Client: The target is an RNA polymerase sigma factor from Bacteroidota: MNNEKLINRFIDGDKTAINDLYTEYSPRLYRFAMAYLKSESEVLDIVQEVFVNVWVNRNKLKKDSNLDAYLFTVAKNTIVSVFRKKLSEKDYLEHLKNKTITNSIDTESQFNYNQLSDKLNDLVEQLPPQRKKIYQLSKEQGLANKTIAAELGISVKTVEDHLSKASKFIKKHLTEYGFLALLFIDLFINSK

The starting design is a 93-residue minibinder: NAKKLKKYAKKLKKKVLPAAKKLIDYLENNPEIGEVFKDDFGKLKRFYQFIQEVYPDFDTEQEIKLLILPLGAFARIIKNLIKLIKKYLKAKQ

Predicted complex (target, then binder):
């Protein structure tokens, strides 16, 4: 199915494009969400939320947008929202009750995807130059450790040590923002 | 089978759309509560818009099935949000 033509129909408000979008992506979104939620009814609800969100916000898409990436970003954020509620409805309600509108430090603990992505980018920029390069080759370009080692003329163990230290640094600084940061790490840093 | 599914979808929409409207109006008239539940309020408004924009045009069994699933999700969103608001208001007393 041609994503560029489907995205154009979708941006233009062609309601039949909803049907084609659902047919192409719902099995993939279902399998993805089942890995995290384990309840078919919750997963089906998430799939519907993704399509509704994408339809309503279609005016934010451009003809050159990556529709796959957008759909799965919406799915990941929706999963985060479900887990926030599942962890503890009691803890969630207590947080809402006690939250002050003016407390900016507590605001940093309530990341959305864009804030976590920006923080991740800042942390990657703080890595030593070679560690940053190894991290980017591995996590952003998807190269295997052996390939990275060969390209840089270093041992596989050196690549592994750099990646371990990079992940530990990033995890430490993201983990201080609570469970949602750990879920973000799993969804966006550790998964392919 | 399409005729039966269309009746069910129409009945479900007739039930959930007015409930959603009342809840949206409540949250708009009570912005301090709307801000507390900002993400759920946004989800509610997105489903409301989707159902209103898409519902009048479905005619086939496939289109009707596509609509029934989001109507079901919509009803659950409404129910869950009302539950959370009631617990929040009780806890705030």
């Amino acid at each position: 199915m041609n994503n560029e033509k489907l995205i154009n129909r979708f941006i233009d408000g062609d309601k039949t494009a909803i049907n084609d979008l659902y047919t192409e992506y719902s099995p993939r979104l279902y399998r993805f969400a089942m890995a995290y939620l384990k309840s078919e009814s919750e997963v089906l609800d998430i799939v519907q939320e993704v399509f509704v969100n994408v339809w309503v916000n279609r005016n934010k898409l451009k003809k050159d947008s990556n529709l796959d990436a957008y759909l799965f970003t919406v799915a990941k954020n929706t999963i985060v929202s479900v887990f926030r509620k599942k962890l503890s409805e009691k803890d969630y309600l207590e947080h809402l009750k006690n939250k002050t509108i003016t407390n900016s430090i507590d605001t940093e603990s309530q990341f959305n995807y864009n804030q976590l992505s920006d923080k991740l980018n800042d942390l990657v920029e703080q890595l030593p130059p070679q560690r940053k390069k190894i991290y980017q080759l591995s996590k952003e370009q998807g190269l295997a450790n052996k390939t990275i080692a060969a390209e840089l003329g270093i041992s596989v163990k050196t690549v592994e040590d750099h990646l371990s230290k990079a992940s530990k640094f990033i995890k430490k600084h993201l983990t201080e923002y609570g469970f949602l940061a750990l879920l973000f790490i799993d969804l966006f840093i550790n998964s392919k | 089978n399409a005729k039966k599914l269309k009746k069910y979808a129409k009945k479900l929409k007739k039930k959930v759309l007015p409930a959603a409207k009342k809840l949206i109006d409540y949250l708009e008239n009570n912005p301090e509560i709307g801000e507390v539940f900002k993400d759920d309020f946004g989800k509610l408004k997105r489903f409301y818009q989707f159902i209103q924009e898409v519902y009048p045009d479905f005619d086939t069994e496939q289109e009707i099935k596509l609509l029934i699933l989001p109507l079901g999700a919509f009803a659950r969103i409404i129910k869950n949000l009302i539950k959370l608001i009631k617990k929040y208001l009780k806890a705030k007393q």

Where does it sit?

Consultant: On a helical surface, where hydrophobic target residues I18, V52, W55 and V56 are bordered by acidic D45 and E49 and basic K15, R58, R84 and K85. The binder's second helix covers the hydrophobic patch, while its third meets target N19, Y22, D45 and Q48. All structures and outcomes here are computed, with no measurements behind them.

Client: What does the first step, D39Y/K43Y/A91K, do?

Consultant: Binder D39 and K43 form salt bridges with target R84 and E49, respectively; A91 has no stable contact. Predicted affinity falls sharply, and the binder cannot be placed reliably. Losing both charge pairs may be responsible. The start remains the working design.

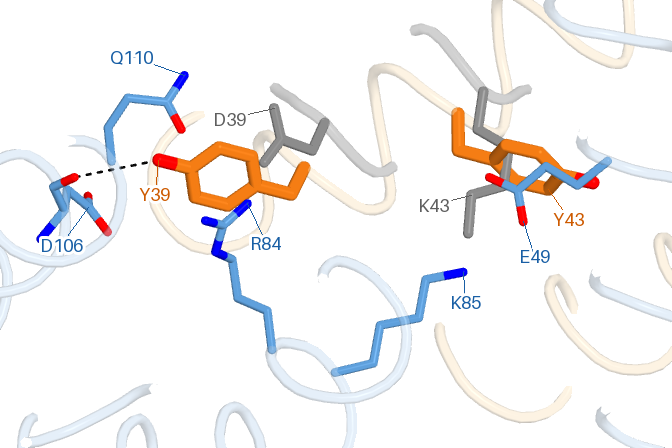
Swaps K43Y/D39Y near target E49, R84 and K85, with old side chains gray, new ones orange and target residues blue. These views use one predicted model apiece and draw its polar contacts as dashes; the discussion ignores those that don't recur across predictions.

Client: And F47H/F50Y/L66M?

Consultant: F47 lies against target E49 and V52, F50 against target V52 and W55, and L66 against target N19 and Y22. The step is predicted to strengthen binding and becomes the working design. H47 keeps target V52, Y50 adds target I18, and M66 keeps both partners. Binder R46 gains a bridge to target E49, although D57 loses target K15. Broader coverage of the patch may help, but no swap is isolated.

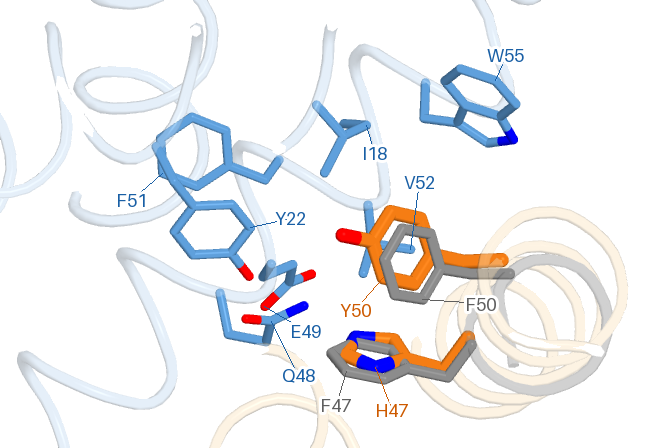
Swaps F50Y/F47H beside target I18, E49, V52 and W55.

Client: What about V36W/Y55V/R76H?

Consultant: V36 has no regular partner, Y55 grazes target I18 and N19, and R76 pairs with target D45. The predicted effect is negative. None of the replacements holds a contact, plausibly because a short, mostly neutral histidine cannot replace arginine's bridge and the other positions are peripheral.

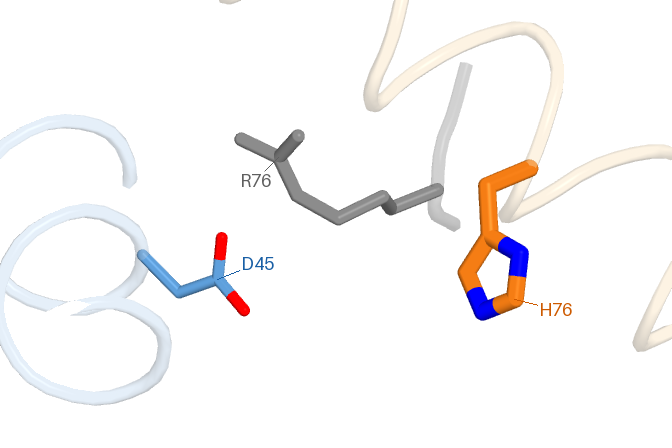
Swap R76H with target D45.

Client: How does K43S/A73E/R76K fare?

Consultant: K43 and R76 bridge to target E49 and D45, while A73 rests on target D45 and Q48. This variant is less likely to bind, by the model. Both bridges give way to hydrogen bonds, S43 to target E49 and K76 to target S41. E73 also brings negative charge beside target D45, probably causing repulsion.

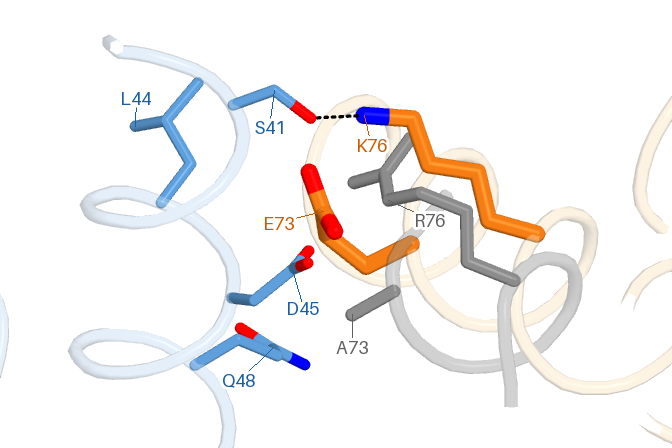
Swaps A73E/R76K among target S41, L44, D45 and Q48.

Client: And Q49V/Y50M/M66G?

Consultant: Q49 touches target V56, Y50 spans target I18, V52 and W55, and M66 covers target N19 and Y22. This is predicted to be very harmful. V49 keeps its partner, but M50 loses target I18 and G66 only brushes target N19. Reduced packing is a likely cost, and glycine may also loosen the helix.

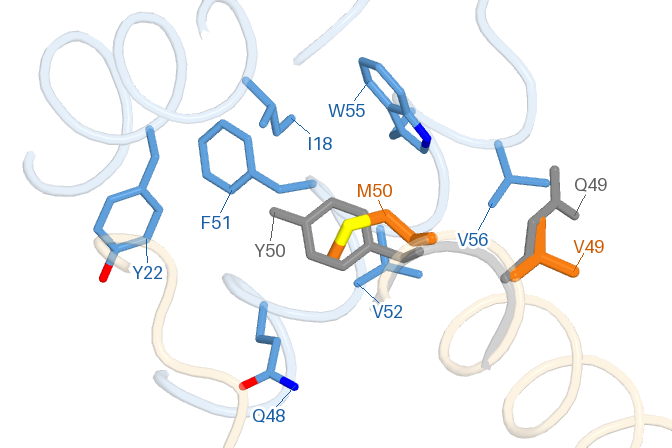
Swaps Y50M/Q49V facing target I18, V52, W55 and V56.

Client: What happens with V54F/L69Y?

Consultant: Binder V54 sits against target W55, and L69 skims target Q48. Predicted affinity falls. F54 meets target I18 instead and Y69 leans on target Q48, while binder R46 and A73 lose packing. The larger rings may nudge the helices out of position.

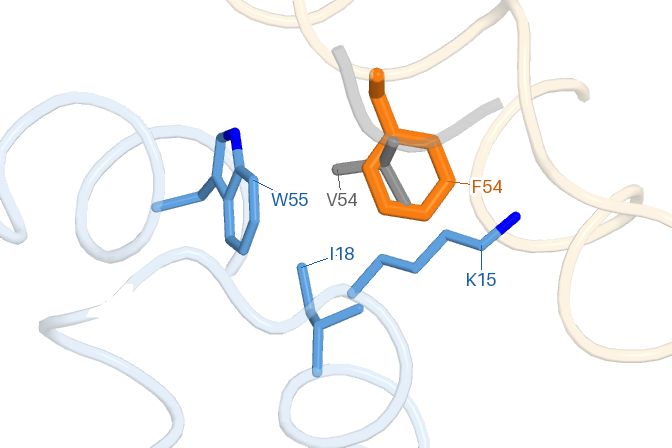
Swap V54F near target K15, I18 and W55.

Client: And A2L/M66K?

Consultant: A2 has no lasting contact; M66 touches target N19 and Y22. The pair is predicted to be harmless, without benefit, so the working design stands. L2 stays unengaged and K66 retains only target N19. Lysine's long hydrocarbon stem may partly substitute for methionine.

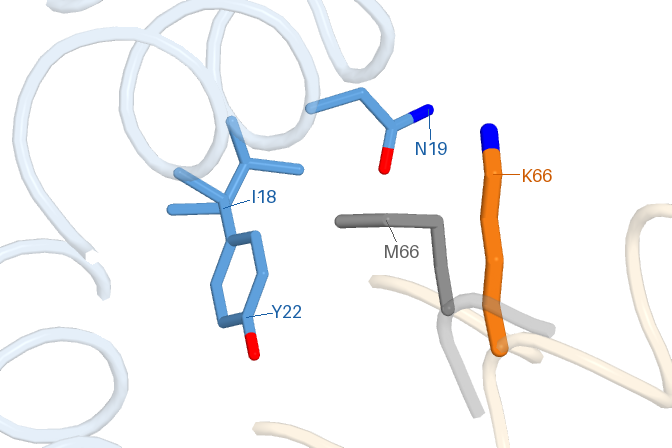
Swap M66K beside target I18, N19 and Y22.

Client: What about D40T/R46H/A73L?

Consultant: D40 pairs with target K85. R46 bridges to target E49 and lies along target N53 and V56, and A73 meets target D45 and Q48. The step is predicted to weaken binding. T40 disengages, H46 keeps only target V56, and L73 only target D45. The two missing salt bridges are a reasonable explanation.

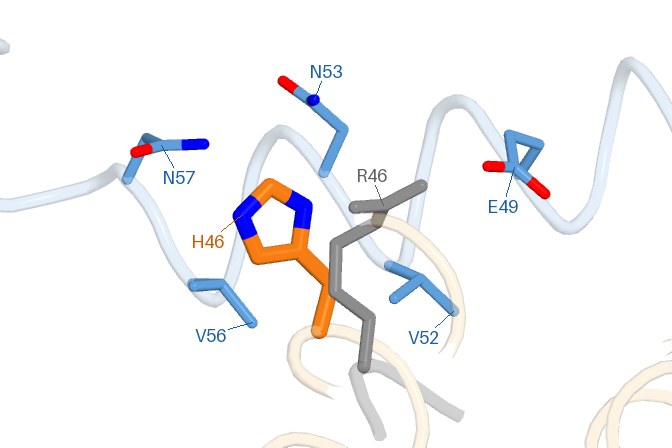
Swap R46H with target E49, N53 and V56.

Client: And A2L/L69A/A73S?

Consultant: A2 is unengaged, L69 grazes target Q48, and A73 touches target D45 and Q48. Predicted affinity is about level, and the swaps are not kept. A69 still brushes target Q48, while S73 touches it and hydrogen-bonds to target D45. Small side chains appear to fit here.

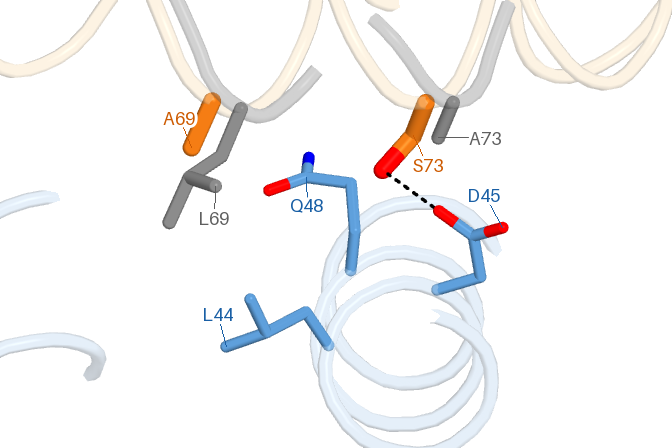
Swaps A73S/L69A near target L44, D45 and Q48.

Client: How about R46F/H47Q/A73K?

Consultant: R46 engages target E49, N53 and V56, H47 target V52, and A73 target D45 and Q48. By the model, this variant is far less likely to bind. No dependable arrangement emerges, so a lost bridge at 46 or crowding at 73 remains conjecture.

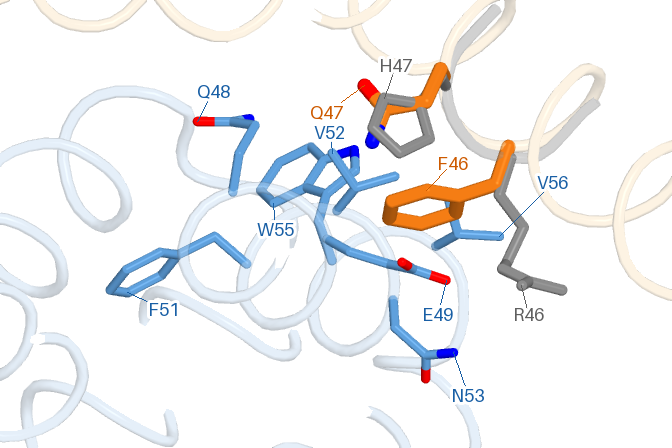
Swaps R46F/H47Q overlaid on the working design's pose, near target E49, V52 and V56.

Client: And R46F/E53A/L69V?

Consultant: R46 has those same partners, and L69 skims target Q48. E53 pairs with target R58, hydrogen-bonds to and rests on target W55, and has a backbone hydrogen bond with target K15. The predicted effect is strongly negative, leaving the binder's placement uncertain. Perhaps the charges at 46 and 53 orient the helix over the patch.

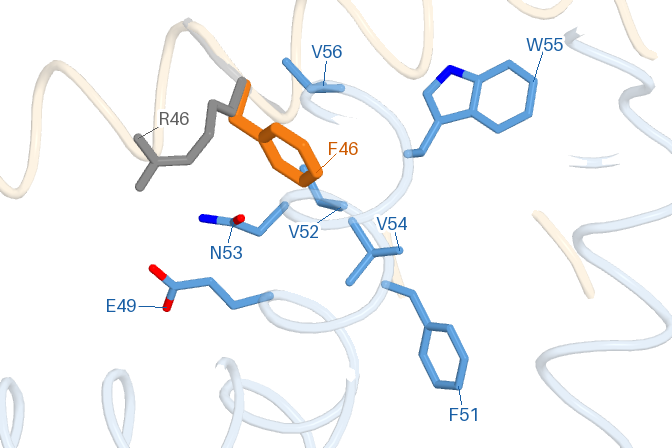
Swap R46F superimposed on the working design's pose, beside target E49, N53 and V56.

Client: What of K43Q/R46M/E53L?

Consultant: K43 and R46 both bridge to target E49; E53 engages target K15, W55 and R58. These swaps are predicted to weaken binding greatly, and no convincing complex results. Neutral replacements cannot supply those three salt bridges, which probably matters, though their individual shares are unknown.

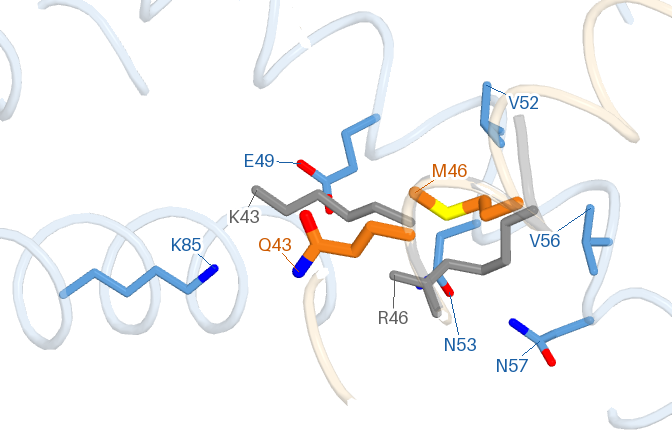
Swaps R46M/K43Q laid onto the working design's pose, with target E49, V56 and K85.

Client: And L69A/P70A?

Consultant: L69 brushes target Q48, while P70 presses against it. Predicted affinity rises, and both swaps enter the working design. Each alanine only grazes target Q48, so contacts don't explain the gain. Replacing proline may regularize the helix, but that swap never appears alone.

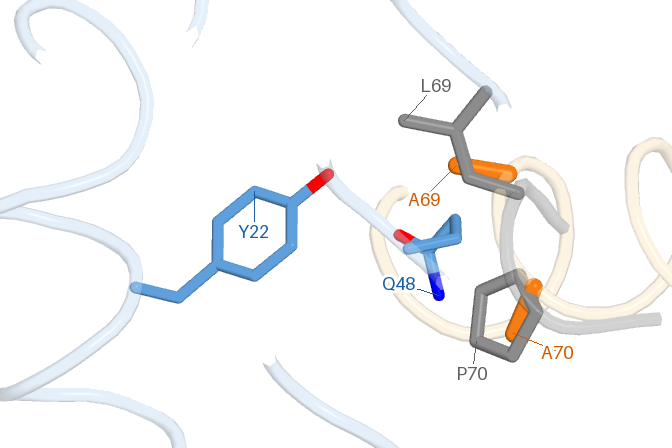
Swaps P70A/L69A near target Y22 and Q48.

Client: What about A2L/Y55F/K83R?

Consultant: None of these three consistently touches the target in the working design. The step is predicted to be helpful and is carried forward. The replacements make no stable contacts either, so the interface offers no explanation.

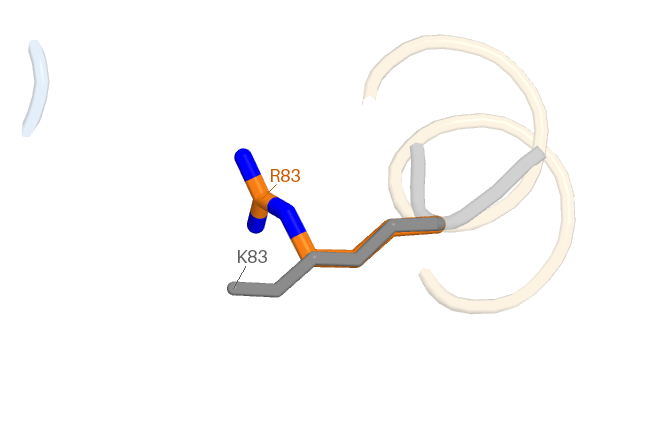
Swap K83R, with no target residue close enough to draw.

Client: How does Y50R/E53R fare?

Consultant: Y50 now covers target I18, F51, V52 and W55. E53 rests on target W55, hydrogen-bonds to it and bridges to target R58. Predicted affinity falls steeply, with no trustworthy placement of the binder, so the working design stands. Arginine at 50 probably suits the hydrophobic patch poorly, and at 53 it may repel target R58.

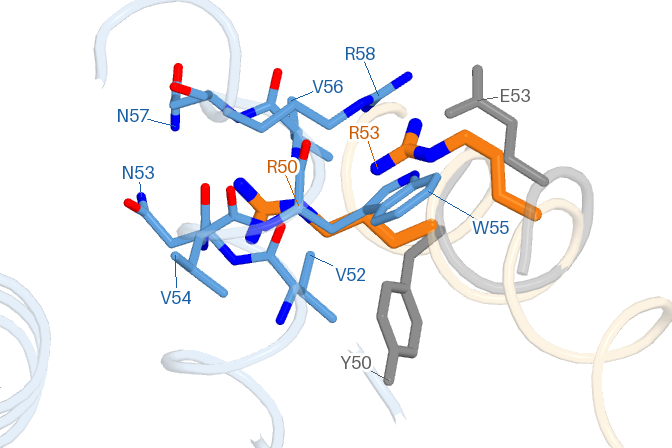
Swaps Y50R/E53R overlaid on the working design's pose, near target V52, W55 and R58.

Client: Which design is best overall?

Consultant: The one carrying A2L/F47H/F50Y/Y55F/L66M/L69A/P70A/K83R: NLKKLKKYAKKLKKKVLPAAKKLIDYLENNPEIGEVFKDDFGKLKRHYQYIQEVFPDFDTEQEIKMLIAALGAFARIIKNLIRLIKKYLKAKQ

It is far more likely to bind than the start, by the model, and its interface is confidently predicted.

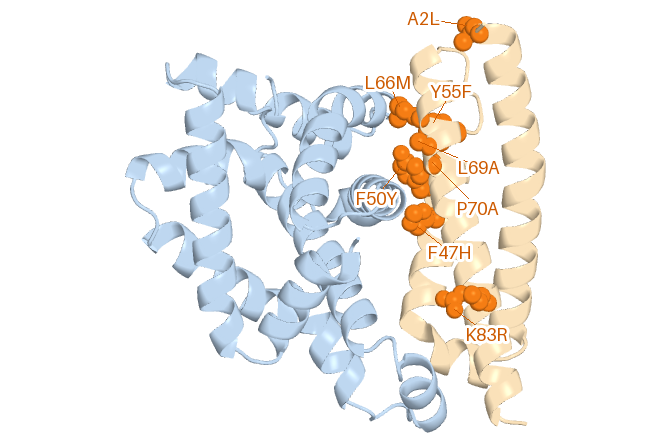
The final complex, with the target pale blue, the binder pale orange and side chains changed from the start as orange spheres.

Client: So what does this target want from a binder?

Consultant: The predictions favor a hydrophobic center framed by complementary charges, although grouped swaps leave each position's contribution uncertain. Centrally, they favor an aromatic Y50 over target I18, F51, V52 and W55, a compact V54 on target W55, and H47 against target V52 and E49. Around it, they favor basic residues at 43 and 46 facing target E49, arginine at 76 for target D45, and acids at 40 and 53 for target K85 and R58.

On the third helix, a long side chain at 66 and small ones at 69, 70 and 73 suit the model. In the final complex, binder V36, F37, L84, K87, Y88 and A91 also cover the target's L93, L96 and K97 surface, though no step establishes its value.

The predictions argue against stripping out or reversing the salt bridges' charges, losing the ring at binder 50, placing an acid beside target D45, adding bulk at binder 54, 69 or 73, and putting glycine at 66 or proline at 70.